# Reshaping a nanobody interface on a winged helix-turn-helix protein

The target is a winged helix-turn-helix domain-containing protein from Bacillota: MNQSFSLGDLYIDYDKRIVTVVGKAVHLTPIEYRIIVLLSLNAGTVLTHEFLCRELWGPYAGKSKALRVNVANLRRKIEKNTADPQYILTEMGVGYRMLEEI

The first template is a nanobody, its residues numbered sequentially along the chain: EVQLLESGGGLVQAGDSLRLSCAASGRTSSIKGMGWFRQAPGKEREFVAAIILGLDTTYYADSVKGRFTISRDNAKNTVYLQMNSLKPEDTAIYYCAAGRKGLGGRYDLPDEYNYWGQGTQVTVSS

In silico complex, binder last:
Amino acid sequence: MNQSFSLGDLYIDYDKRIVTVVGKAVHLTPIEYRIIVLLSLNAGTVLTHEFLCRELWGPYAGKSKALRVNVANLRRKIEKNTADPQYILTEMGVGYRMLEEI
Amino acid sequence: EVQLLESGGGLVQAGDSLRLSCAASGRTSSIKGMGWFRQAPGKEREFVAAIILGLDTTYYADSVKGRFTISRDNAKNTVYLQMNSLKPEDTAIYYCAAGRKGLGGRYDLPDEYNYWGQGTQVTVSS
């Protein structure tokens, strides 16, 4: 099953593990890549801090600060303006959500 | 749209193994996650296993963990459930399901799945 995600200028090829913005490849760390894949596969749904931390670092990790840092770094690589993000939205006190492709 | 067809069910003895297959056809590029559920007579449908396509992360119900393995074959658009060390309690109709989203941490909820197969019977005798 060949799978990809497109939203605005953001494109992800899940099979090749390639991320592009405006057609240019973006280098993501392994954690950043896993975050964007988890969010894009669940576009439109809020993924909680607890869920994301468990998927990234396993049960009992409790790494909310590390998650926030990695999301901030990811935003700097894919968002035109990190103060007004267009792909990855913060749901205050809950987690993060990617906009849904329609 | 998406069609799911289960196969590989049958009658086996306790301790035996079976491999179920779920072949997906149609708009398979829309599928982000797949799972297996089962329903014994007189009981509610229960979660067995799920796989998130793209990361290949897998999840299992506690009752099958260590005995069952979910996997996929991209070339065949097929998901498998390898069932080892079968017990009479595993007797059920097994349903394959597919979701248009990556299941959002709710992989064990039937409502997260958009497409369902018709099921395949697995019967484990003592």
């Amino acid at each position: 099953m060949n799978q990809s995600f497109s939203l605005g200028d953001l494109y992800i090829d899940y099979d090749k593990r390639i991320v592009t913005v405006v057609g240019k490849a973006v280098h993501l760390t392994p954690i950043e890549y896993r975050i964007i894949v988890l969010l894009s596969l669940n576009a439109g749904t809020v993924l909680t801090h607890e869920f994301l931390c468990r998927e990234l670092w396993g049960p009992y990790a409790g790494k909310s600060k590390a998650l926030r840092v990695n999301v901030a770094n990811l935003r700097r690589k894919i968002e035109k303006n990190t103060a007004d993000p267009q792909y990855i939205l913060t749901e205050m006190g809950v987690g993060y959500r990617m906009l849904e492709e329609i | 749209e998406v069609q799911l067809l289960e196969s590989g069910g049958g009658l086996v003895q306790a301790g035996d193994s079976l491999r179920l297959s779920c072949a997906a056809s149609g708009r398979t590029s829309s599928i982000k996650g797949m799972g297996w559920f089962r329903q014994a007579p007189g009981k509610e449908r229960e979660f067995v296993a799920a796989i998130i396509l793209g990361l290949d992360t897998t999840y299992y119900a506690d009752s099958v963990k260590g005995r069952f393995t979910i996997s996929r074959d991209n070339a065949k658009n097929t998901v498998y459930l390898q069932m080892n060390s079968l017990k009479p309690e595993d007797t059920a109709i097994y349903y394959c399901a597919a979701g248009r989203k990556g299941l959002g941490g709710r992989y064990d909820l039937p409502d997260e799945y958009n497409y369902w197969g018709q099921g395949t019977q697995v019967t484990v005798s003592s």

Every structure and every effect described here is computed, not measured: each variant is judged by comparing a structure prediction model's view of its interface with that of the template.

## CDR1 and CDR2 near Asn2 and Tyr14

The first variant carries two swaps, serine 29 to arginine in CDR1 and glycine 54 to lysine in CDR2. In the template, Ser29 lies at the edge of the interface, lightly touching the target's Asn2, while Gly54 makes an equally light contact with the target's Tyr14. The double variant looks like a worse binder than the template, by prediction. The model no longer settles on a reliable placement for either new side chain. Both swaps put a long, positively charged chain where a very small one sat, and a likely reason is that this edge offers neither charge much to pair with. The two effects cannot be separated, and the template stays as it was.

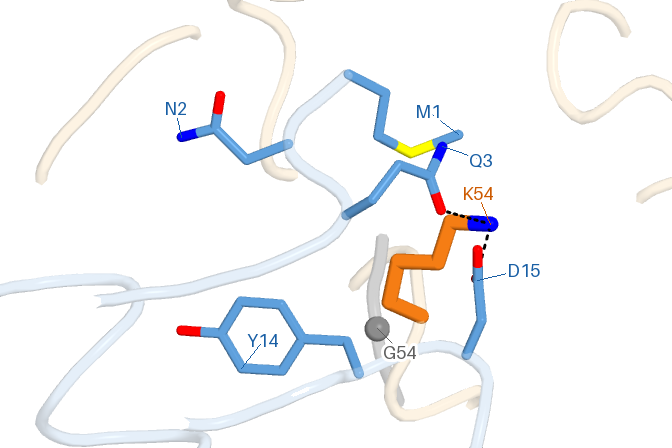
Glycine 54 to lysine, with the old residue in gray, the new side chain in orange and the target's residues, among them Tyr14 and Asn2, in blue. Dashes in these pictures mark polar contacts in a single prediction; only those that persist from model to model count as bonds in the text.

The next variant returns to position 54 with a smaller change, glycine 54 to alanine, joined by aspartate 111 to glutamate in CDR3. Gly54 again starts from its slight contact with the target's Tyr14, and Asp111 has no steady contact with the target at all. Once both swaps are made, the interaction with the target is predicted to be preserved, about as it is in the template. Ala54 now packs against the target's Tyr14 and Leu41, a modest nonpolar gain that suits a methyl group. Glu111, like Asp111, finds no steady partner. Why the added packing brings no overall gain is not clear from the contacts. The template is kept.

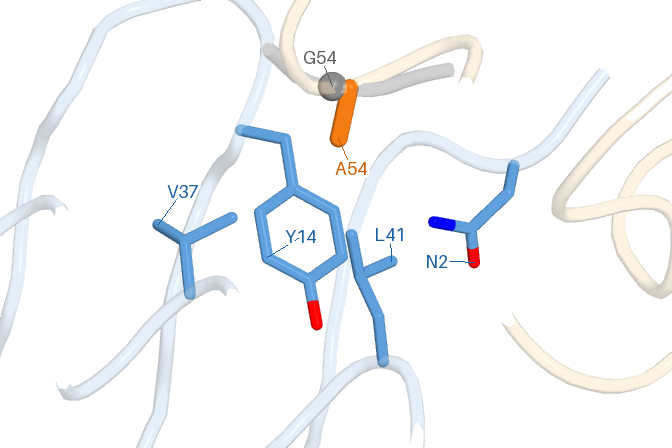
Glycine 54 to alanine, beside the target's Asn2, Tyr14, Val37 and Leu41.

## The CDR3 loop along Leu41 and Asn42, and its neighbors

Two CDR3 glycines change in this variant: glycine 102 to histidine and glycine 105 to phenylalanine. Gly102 works through its backbone, which shares a hydrogen bond with the backbone of the target's Leu41 and makes another to Asn42. Gly105 only grazes the target's Phe51. The pair of swaps renders the binder less potent at binding the target, according to the model. Neither new side chain can be placed with confidence. Two bulky rings in a stretch that held no side chains probably disturb the close approach of the loop, though either one might be responsible. The template does not change.

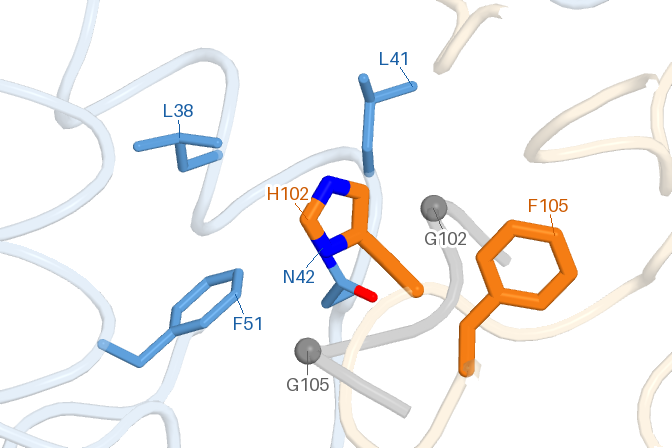
Glycine 102 to histidine and glycine 105 to phenylalanine, near the target's Leu38, Leu41, Asn42 and Phe51.

Here leucine 55 to tryptophan in CDR2 is combined with lysine 101 to arginine in CDR3. Leu55 packs against the target's Val37 and Leu38. Lys101 forms a salt bridge with the target's Glu100, and its side chain also hydrogen-bonds to the backbone of Ala43. Predicted affinity for the target after these swaps: reduced. The model gives no dependable position for Trp55 or Arg101. Arginine keeps the positive charge and tryptophan stays largely nonpolar, so the broad chemistry survives; size and shape are the likelier trouble, with the blame undivided between the two. The template carries on.

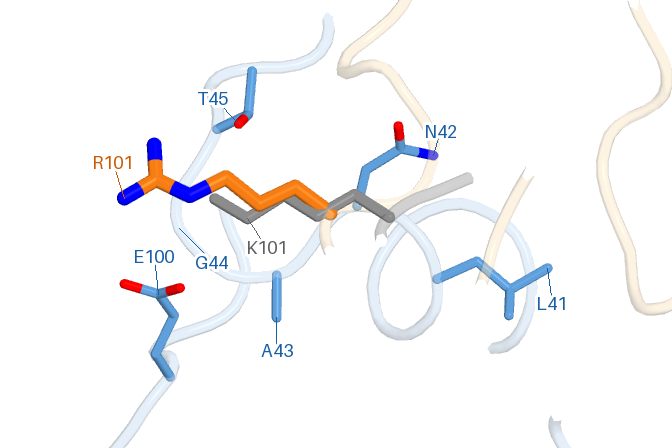
Lysine 101 to arginine, near the target's Ala43 and Glu100.

Glycine 102 to arginine is a single swap at a position already met. The template's Gly102 holds its backbone hydrogen bonds to the target's Leu41 and Asn42 and has no side chain of its own. Under this swap, the interface with the target is predicted to become weaker. Arg102 has no trustworthy placement, so the fate of those hydrogen bonds is uncertain. The probable reason is bulk: a long side chain has to fit where the loop and the target lie close together. The template remains in place.

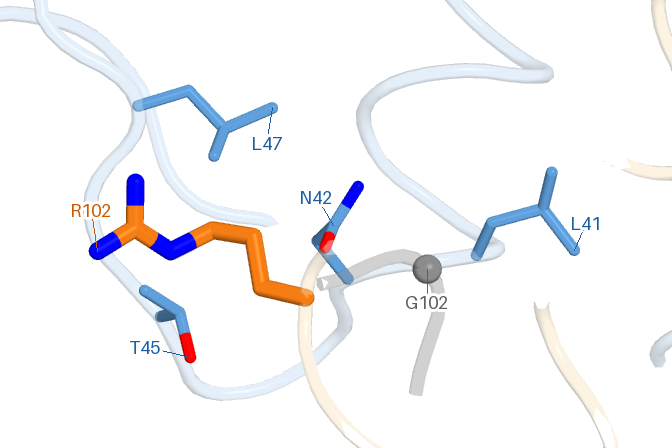
Glycine 102 to arginine, near the target's Leu41, Asn42, Thr45 and Leu47.

Farther along CDR3, this variant pairs aspartate 108 to proline with asparagine 114 to aspartate. Neither original residue has a steady contact with the target. The double variant nevertheless looks like a worse binder than the template in the model's estimate. Both new residues are uncertainly placed, and the contacts do not explain the loss. Proline is a rigid residue, so it may alter the shape of the loop that carries the contacting residues, but the charge added at position 114 could also matter. The template is unchanged.

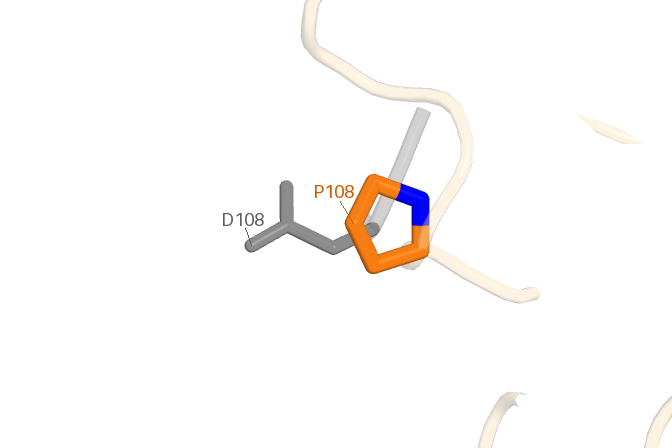
Aspartate 108 to proline, with no target residue close enough to be drawn.

Glycine 104 to valine places a branched nonpolar side chain in the middle of the loop. Gly104 contributes a hydrogen bond from the binder's backbone to the target's Asn42. Once the swap is made, the interaction with the target is predicted to be undermined. The model finds no convincing arrangement for Val104. Its bulk may keep the backbone from sitting close enough to serve Asn42. The template holds.

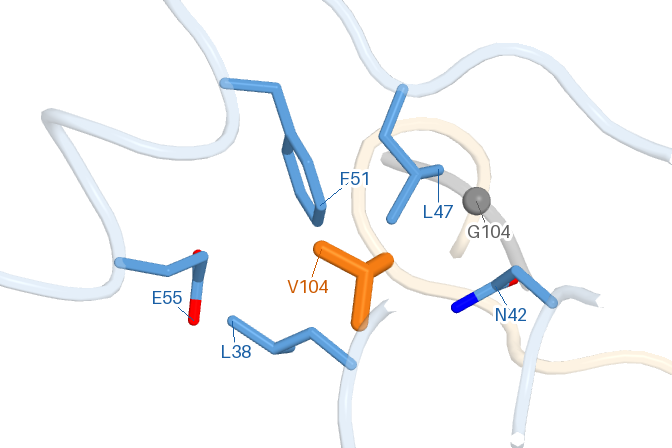
Glycine 104 to valine, with the variant laid onto the earlier design's pose, near the target's Leu38, Asn42, Leu47, Phe51 and Glu55.

## CDR1 beside Met1, and the middle of CDR3

Threonine 28 to phenylalanine changes a residue at the start of CDR1. Thr28 makes only a faint contact with the target's Met1. The swap renders the binder less potent at binding the target, as far as the model can tell. Phe28 has no settled position. A large aromatic ring might have been expected to suit a nonpolar methionine, but the space here may be too limited for it. The earlier template continues.

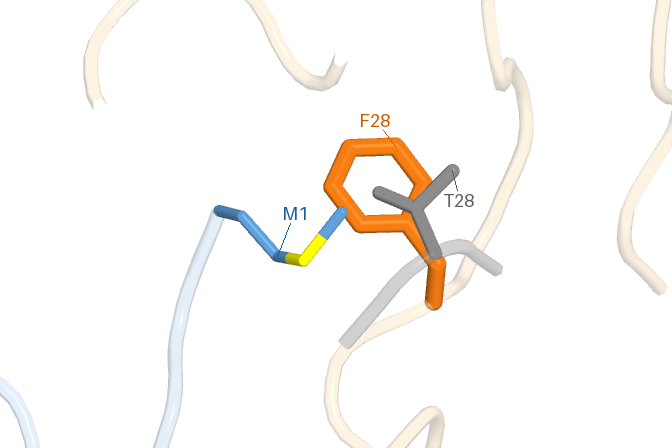
Threonine 28 to phenylalanine, beside the target's Met1.

The next variant makes two small swaps, glycine 33 to alanine in CDR1 and glycine 104 to alanine in CDR3. Gly33 has no steady contact with the target, while the backbone of Gly104 hydrogen-bonds to the target's Asn42. Predicted affinity for the target after these swaps: much improved. The listed contacts at both positions stay the same, including the backbone hydrogen bond from residue 104 to Asn42, so they do not account for the size of the gain. One possibility is that alanine, less flexible than glycine, steadies the loops. The credit cannot be divided between the two swaps. This variant becomes the new template, carrying Ala33 and Ala104.

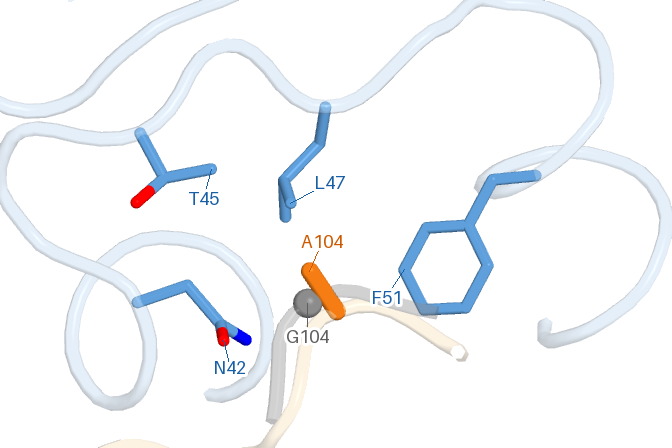
Glycine 104 to alanine, near the target's Asn42, Thr45, Leu47 and Phe51.

Isoleucine 31 to leucine in CDR1 now joins glycine 102 to leucine in CDR3. Ile31 shares a backbone-to-backbone hydrogen bond with the target's Asn2, and Gly102 keeps its backbone hydrogen bonds to Leu41 and Asn42. Under these swaps, the interface with the target is predicted to become much weaker. Neither leucine is placed reliably. Isoleucine and leucine are alike in size and polarity, so the bulk added at position 102 is the more natural suspect, though the pairing leaves this unproven. The template keeps Ile31 and Gly102.

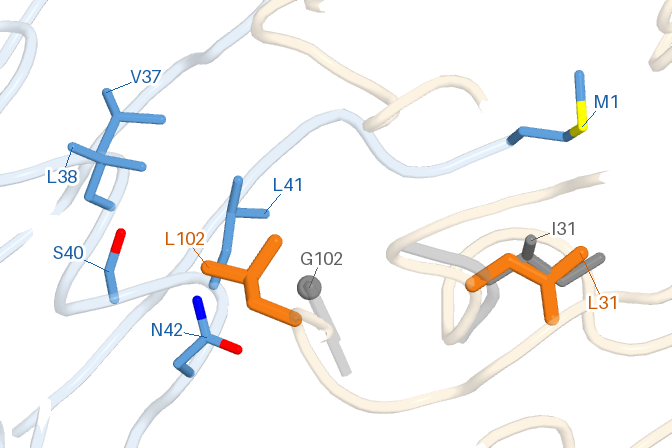
Glycine 102 to leucine and isoleucine 31 to leucine, with the variant laid onto the earlier design's pose, near the target's Met1, Leu41 and Asn42.

## CDR2 beside Glu55 and Tyr14

Threonine 57 to histidine and tyrosine 59 to lysine both fall in CDR2, facing the target's Glu55. Thr57 touches that glutamate lightly; Tyr59 hydrogen-bonds to it. The double variant looks like a much worse binder than the template, by prediction. Neither His57 nor Lys59 has a dependable pose. Lysine carries a charge that should attract glutamate, yet no salt bridge can be claimed here. Charge alone may not replace what the tyrosine provides, although His57 may share in the loss. The template stands.

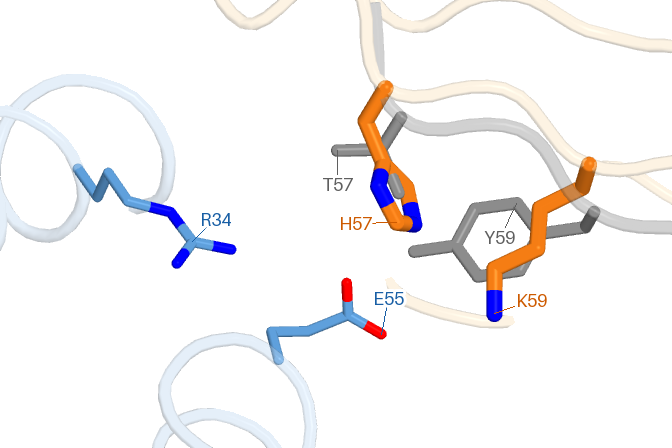
Threonine 57 to histidine and tyrosine 59 to lysine, near the target's Arg34 and Glu55.

Tyrosine 59 to arginine comes with glycine 105 to leucine in CDR3. Tyr59 holds its hydrogen bond to the target's Glu55, and Gly105 just reaches Phe51. Once both swaps are made, the interaction with the target is, in the model's view, severely undermined. Arg59 and Leu105 are both without a reliable position. Arginine, too, is charged to suit glutamate, so opposite charge again seems insufficient at position 59, but the leucine at 105 may be part of the cause. The template is retained.

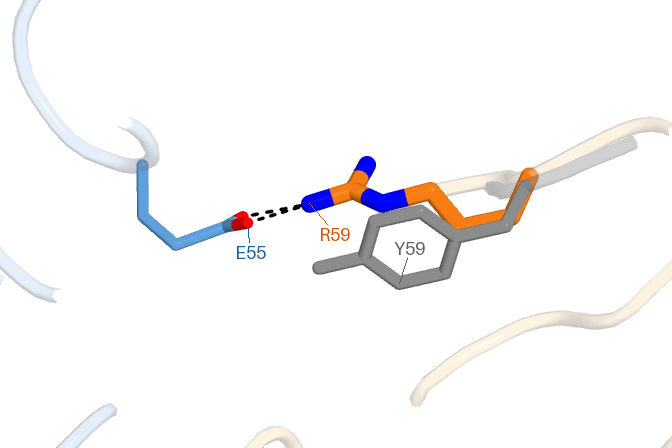
Tyrosine 59 to arginine, beside the target's Glu55.

Glycine 54 to alanine returns, this time alone and on the template with Ala33 and Ala104. Here Gly54 lightly touches the target's Asn2, Tyr14, Val37 and Leu41. The swap renders the binder more potent at binding the target, the model predicts. Ala54 packs against Tyr14 and Leu41, and neighboring Leu55 gains packing on Leu41 as well. A small nonpolar side chain probably fits this nonpolar surface without crowding it. The same swap brought no gain earlier, but it then came with glutamate 111 and on a different template. The design with Ala33, Ala54 and Ala104 is now the template.

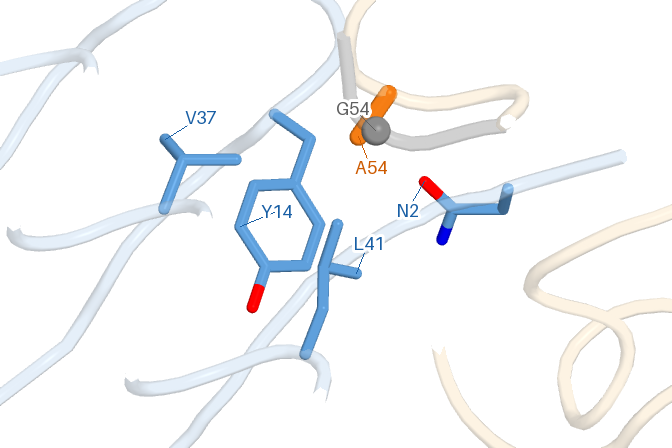
Glycine 54 to alanine, near the target's Asn2, Tyr14, Val37 and Leu41.

## CDR3 from Gly102 to Gly105, with Lys101

Glycine 102 to tryptophan brings the largest natural side chain to this position. Gly102 still offers its backbone hydrogen bonds to the target's Leu41 and Asn42. Predicted affinity for the target after the swap: greatly reduced. Trp102 cannot be placed with confidence. As with the other side chains tried here, the likely difficulty is room. Gly102 remains in the template.

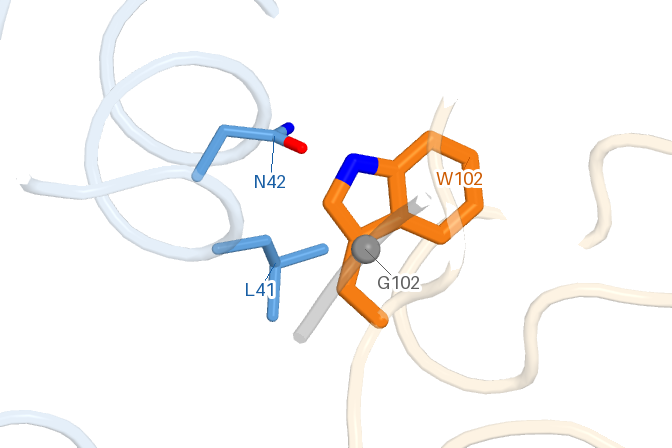
Glycine 102 to tryptophan, near the target's Leu41 and Asn42.

Alanine 104 to valine adds a little nonpolar bulk to the present template. Ala104 makes its backbone hydrogen bond to the target's Asn42. Under this swap, the interface with the target is predicted to become much weaker. This time the new residue is resolved: Val104 packs against the target's Leu38, Phe51 and Glu55, but the hydrogen bond to Asn42 is gone. The larger side chain appears to buy its packing at the expense of that bond, a poor exchange by the model's reckoning. Ala104 is kept.

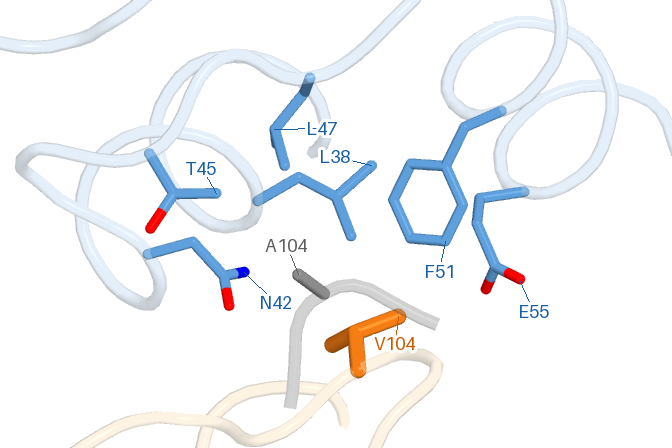
Alanine 104 to valine, near the target's Leu38, Asn42, Phe51 and Glu55.

Lysine 101 to asparagine is paired with leucine 103 to histidine. Lys101 forms its salt bridge with the target's Glu100 and hydrogen-bonds to the backbone of Ala43; Leu103 hydrogen-bonds to Asn42 through its own backbone. The double variant looks like a far worse binder than the template, according to the model. Asn101 merely brushes Leu41 and Asn42, while His103 keeps the backbone hydrogen bond. In CDR1, Lys32 loses its hydrogen bond to the backbone of the target's Ser4. Asparagine is uncharged and cannot replace the salt bridge, which probably explains part of the loss; the share due to His103 is unknown. The template is left alone.

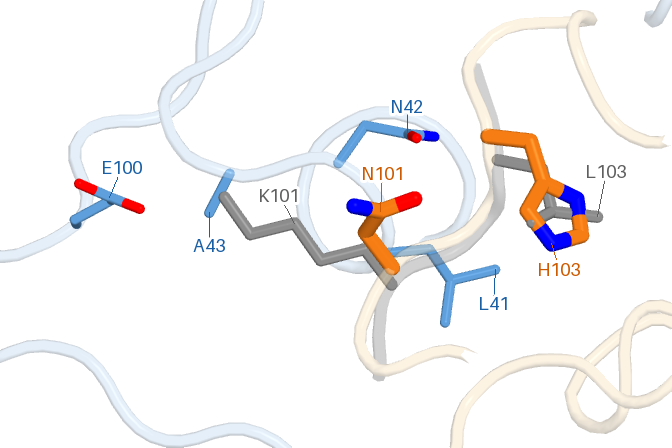
Lysine 101 to asparagine and leucine 103 to histidine, near the target's Leu41, Asn42, Ala43 and Glu100.

Leucine 103 to methionine exchanges one nonpolar side chain for another. Leu103 serves the target's Asn42 through a backbone hydrogen bond. Once the swap is made, the interaction with the target is predicted to be undermined. Met103 retains only a slight contact with Asn42, without the hydrogen bond. Methionine's more flexible chain may hold the backbone less firmly in place. Leu103 stays in the template.

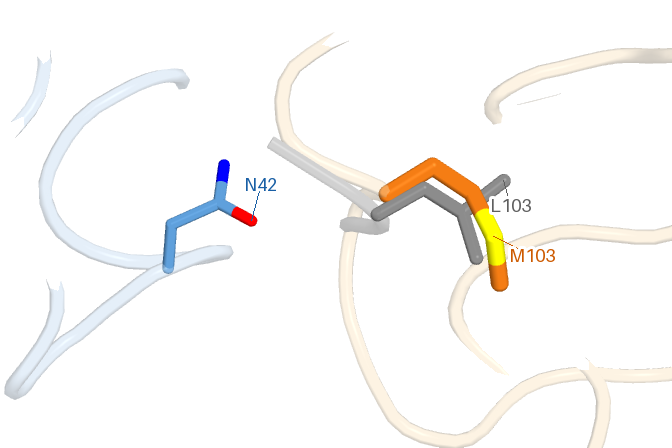
Leucine 103 to methionine, beside the target's Asn42.

Glycine 105 to arginine tests a long, charged side chain at the position after Ala104. Gly105 has just a marginal contact with the target's Phe51. The swap renders the binder far less potent at binding the target, by the model's estimate. Arg105 makes only a glancing contact with Thr45. Ala104 gains packing on Phe51, but Lys32 loses its hydrogen bond to the Ser4 backbone, Lys101 its salt bridge with Glu100, and Leu103 its backbone hydrogen bond to Asn42. The bulky arginine seems to shift the loop, costing contacts well beyond its own position. The template still has Gly105.

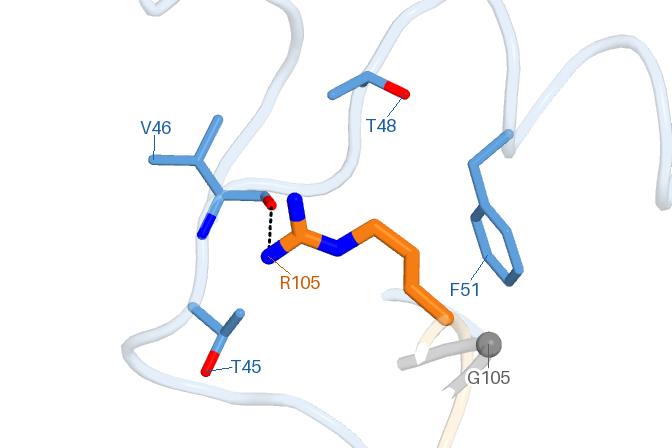
Glycine 105 to arginine, near the target's Thr45, Val46, Thr48 and Phe51.

## CDR2 over Val37, Leu38 and Leu41

Leucine 55 to glutamate replaces a nonpolar side chain with a negatively charged one. Leu55 packs against the target's Val37, Leu38 and Leu41. Predicted affinity for the target after the swap: greatly reduced. Glu55 of the binder does form a salt bridge with the target's Arg34 and still packs on Val37, and Thr28 gains packing on Met1. The contacts with Leu38 and Leu41 are lost, however. Placing a charge against a largely nonpolar patch probably costs more than the new salt bridge returns. The template is not altered.

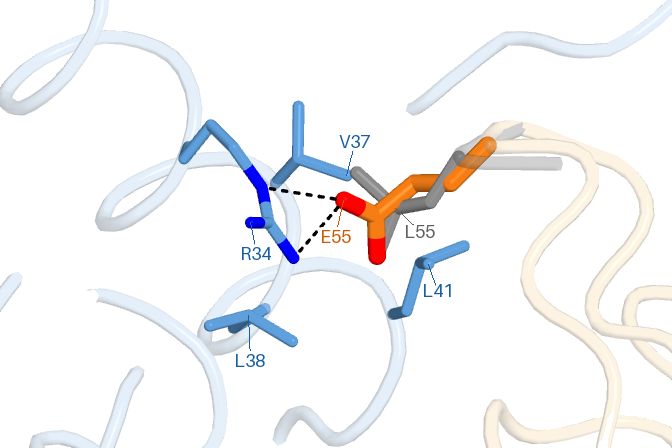
Leucine 55 to glutamate, near the target's Arg34, Val37, Leu38 and Leu41.

## The best design

The best design is the template with alanine at positions 33, 54 and 104, and it is predicted to bind far better than the starting nanobody: EVQLLESGGGLVQAGDSLRLSCAASGRTSSIKAMGWFRQAPGKEREFVAAIILALDTTYYADSVKGRFTISRDNAKNTVYLQMNSLKPEDTAIYYCAAGRKGLAGRYDLPDEYNYWGQGTQVTVSS

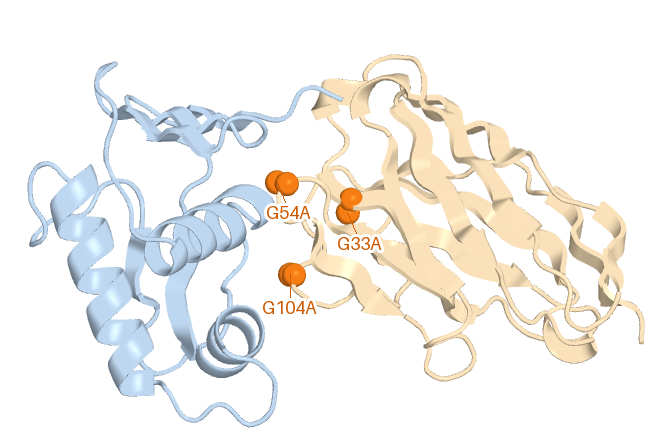
The whole final complex, with the target in pale blue, the binder in pale orange and the side chains that differ from the start as orange spheres.

## What this target wants from a binder

The predictions favor a CDR3 loop that lies close to the target's Leu41 and Asn42 and holds them through its backbone. Position 102 favors glycine: every replacement fared worse, including arginine and tryptophan on their own. Position 104 favors a small residue. Valine lost ground to both glycine and alanine, while alanine's advantage over glycine was seen only alongside the change at position 33. Leucine suits position 103 better than methionine, and glycine suits 105 better than arginine; larger nonpolar residues at 105 also accompanied losses, but never alone.

Around that loop, the modelled interface wants a positive charge at position 101 to meet Glu100. Lysine is the safest choice, though its replacements were tried only in company. In CDR2, position 55 calls for a nonpolar side chain over Val37, Leu38 and Leu41, with leucine favored over glutamate, and position 54 favors alanine, small enough to pack on Tyr14 and Leu41. Tyrosine at 59 appears valuable for its hydrogen bond to Glu55, a role that lysine and arginine did not visibly fill, with the caution that each came with another swap.

At the edge near Met1 and Asn2, the predictions advise against a bulky phenylalanine at position 28. The broader lesson is to avoid adding size or charge where the binder's backbone does the work, and to judge a new contact by what it displaces: valine 104 and glutamate 55 both gained contacts, and both were predicted to bind much less well.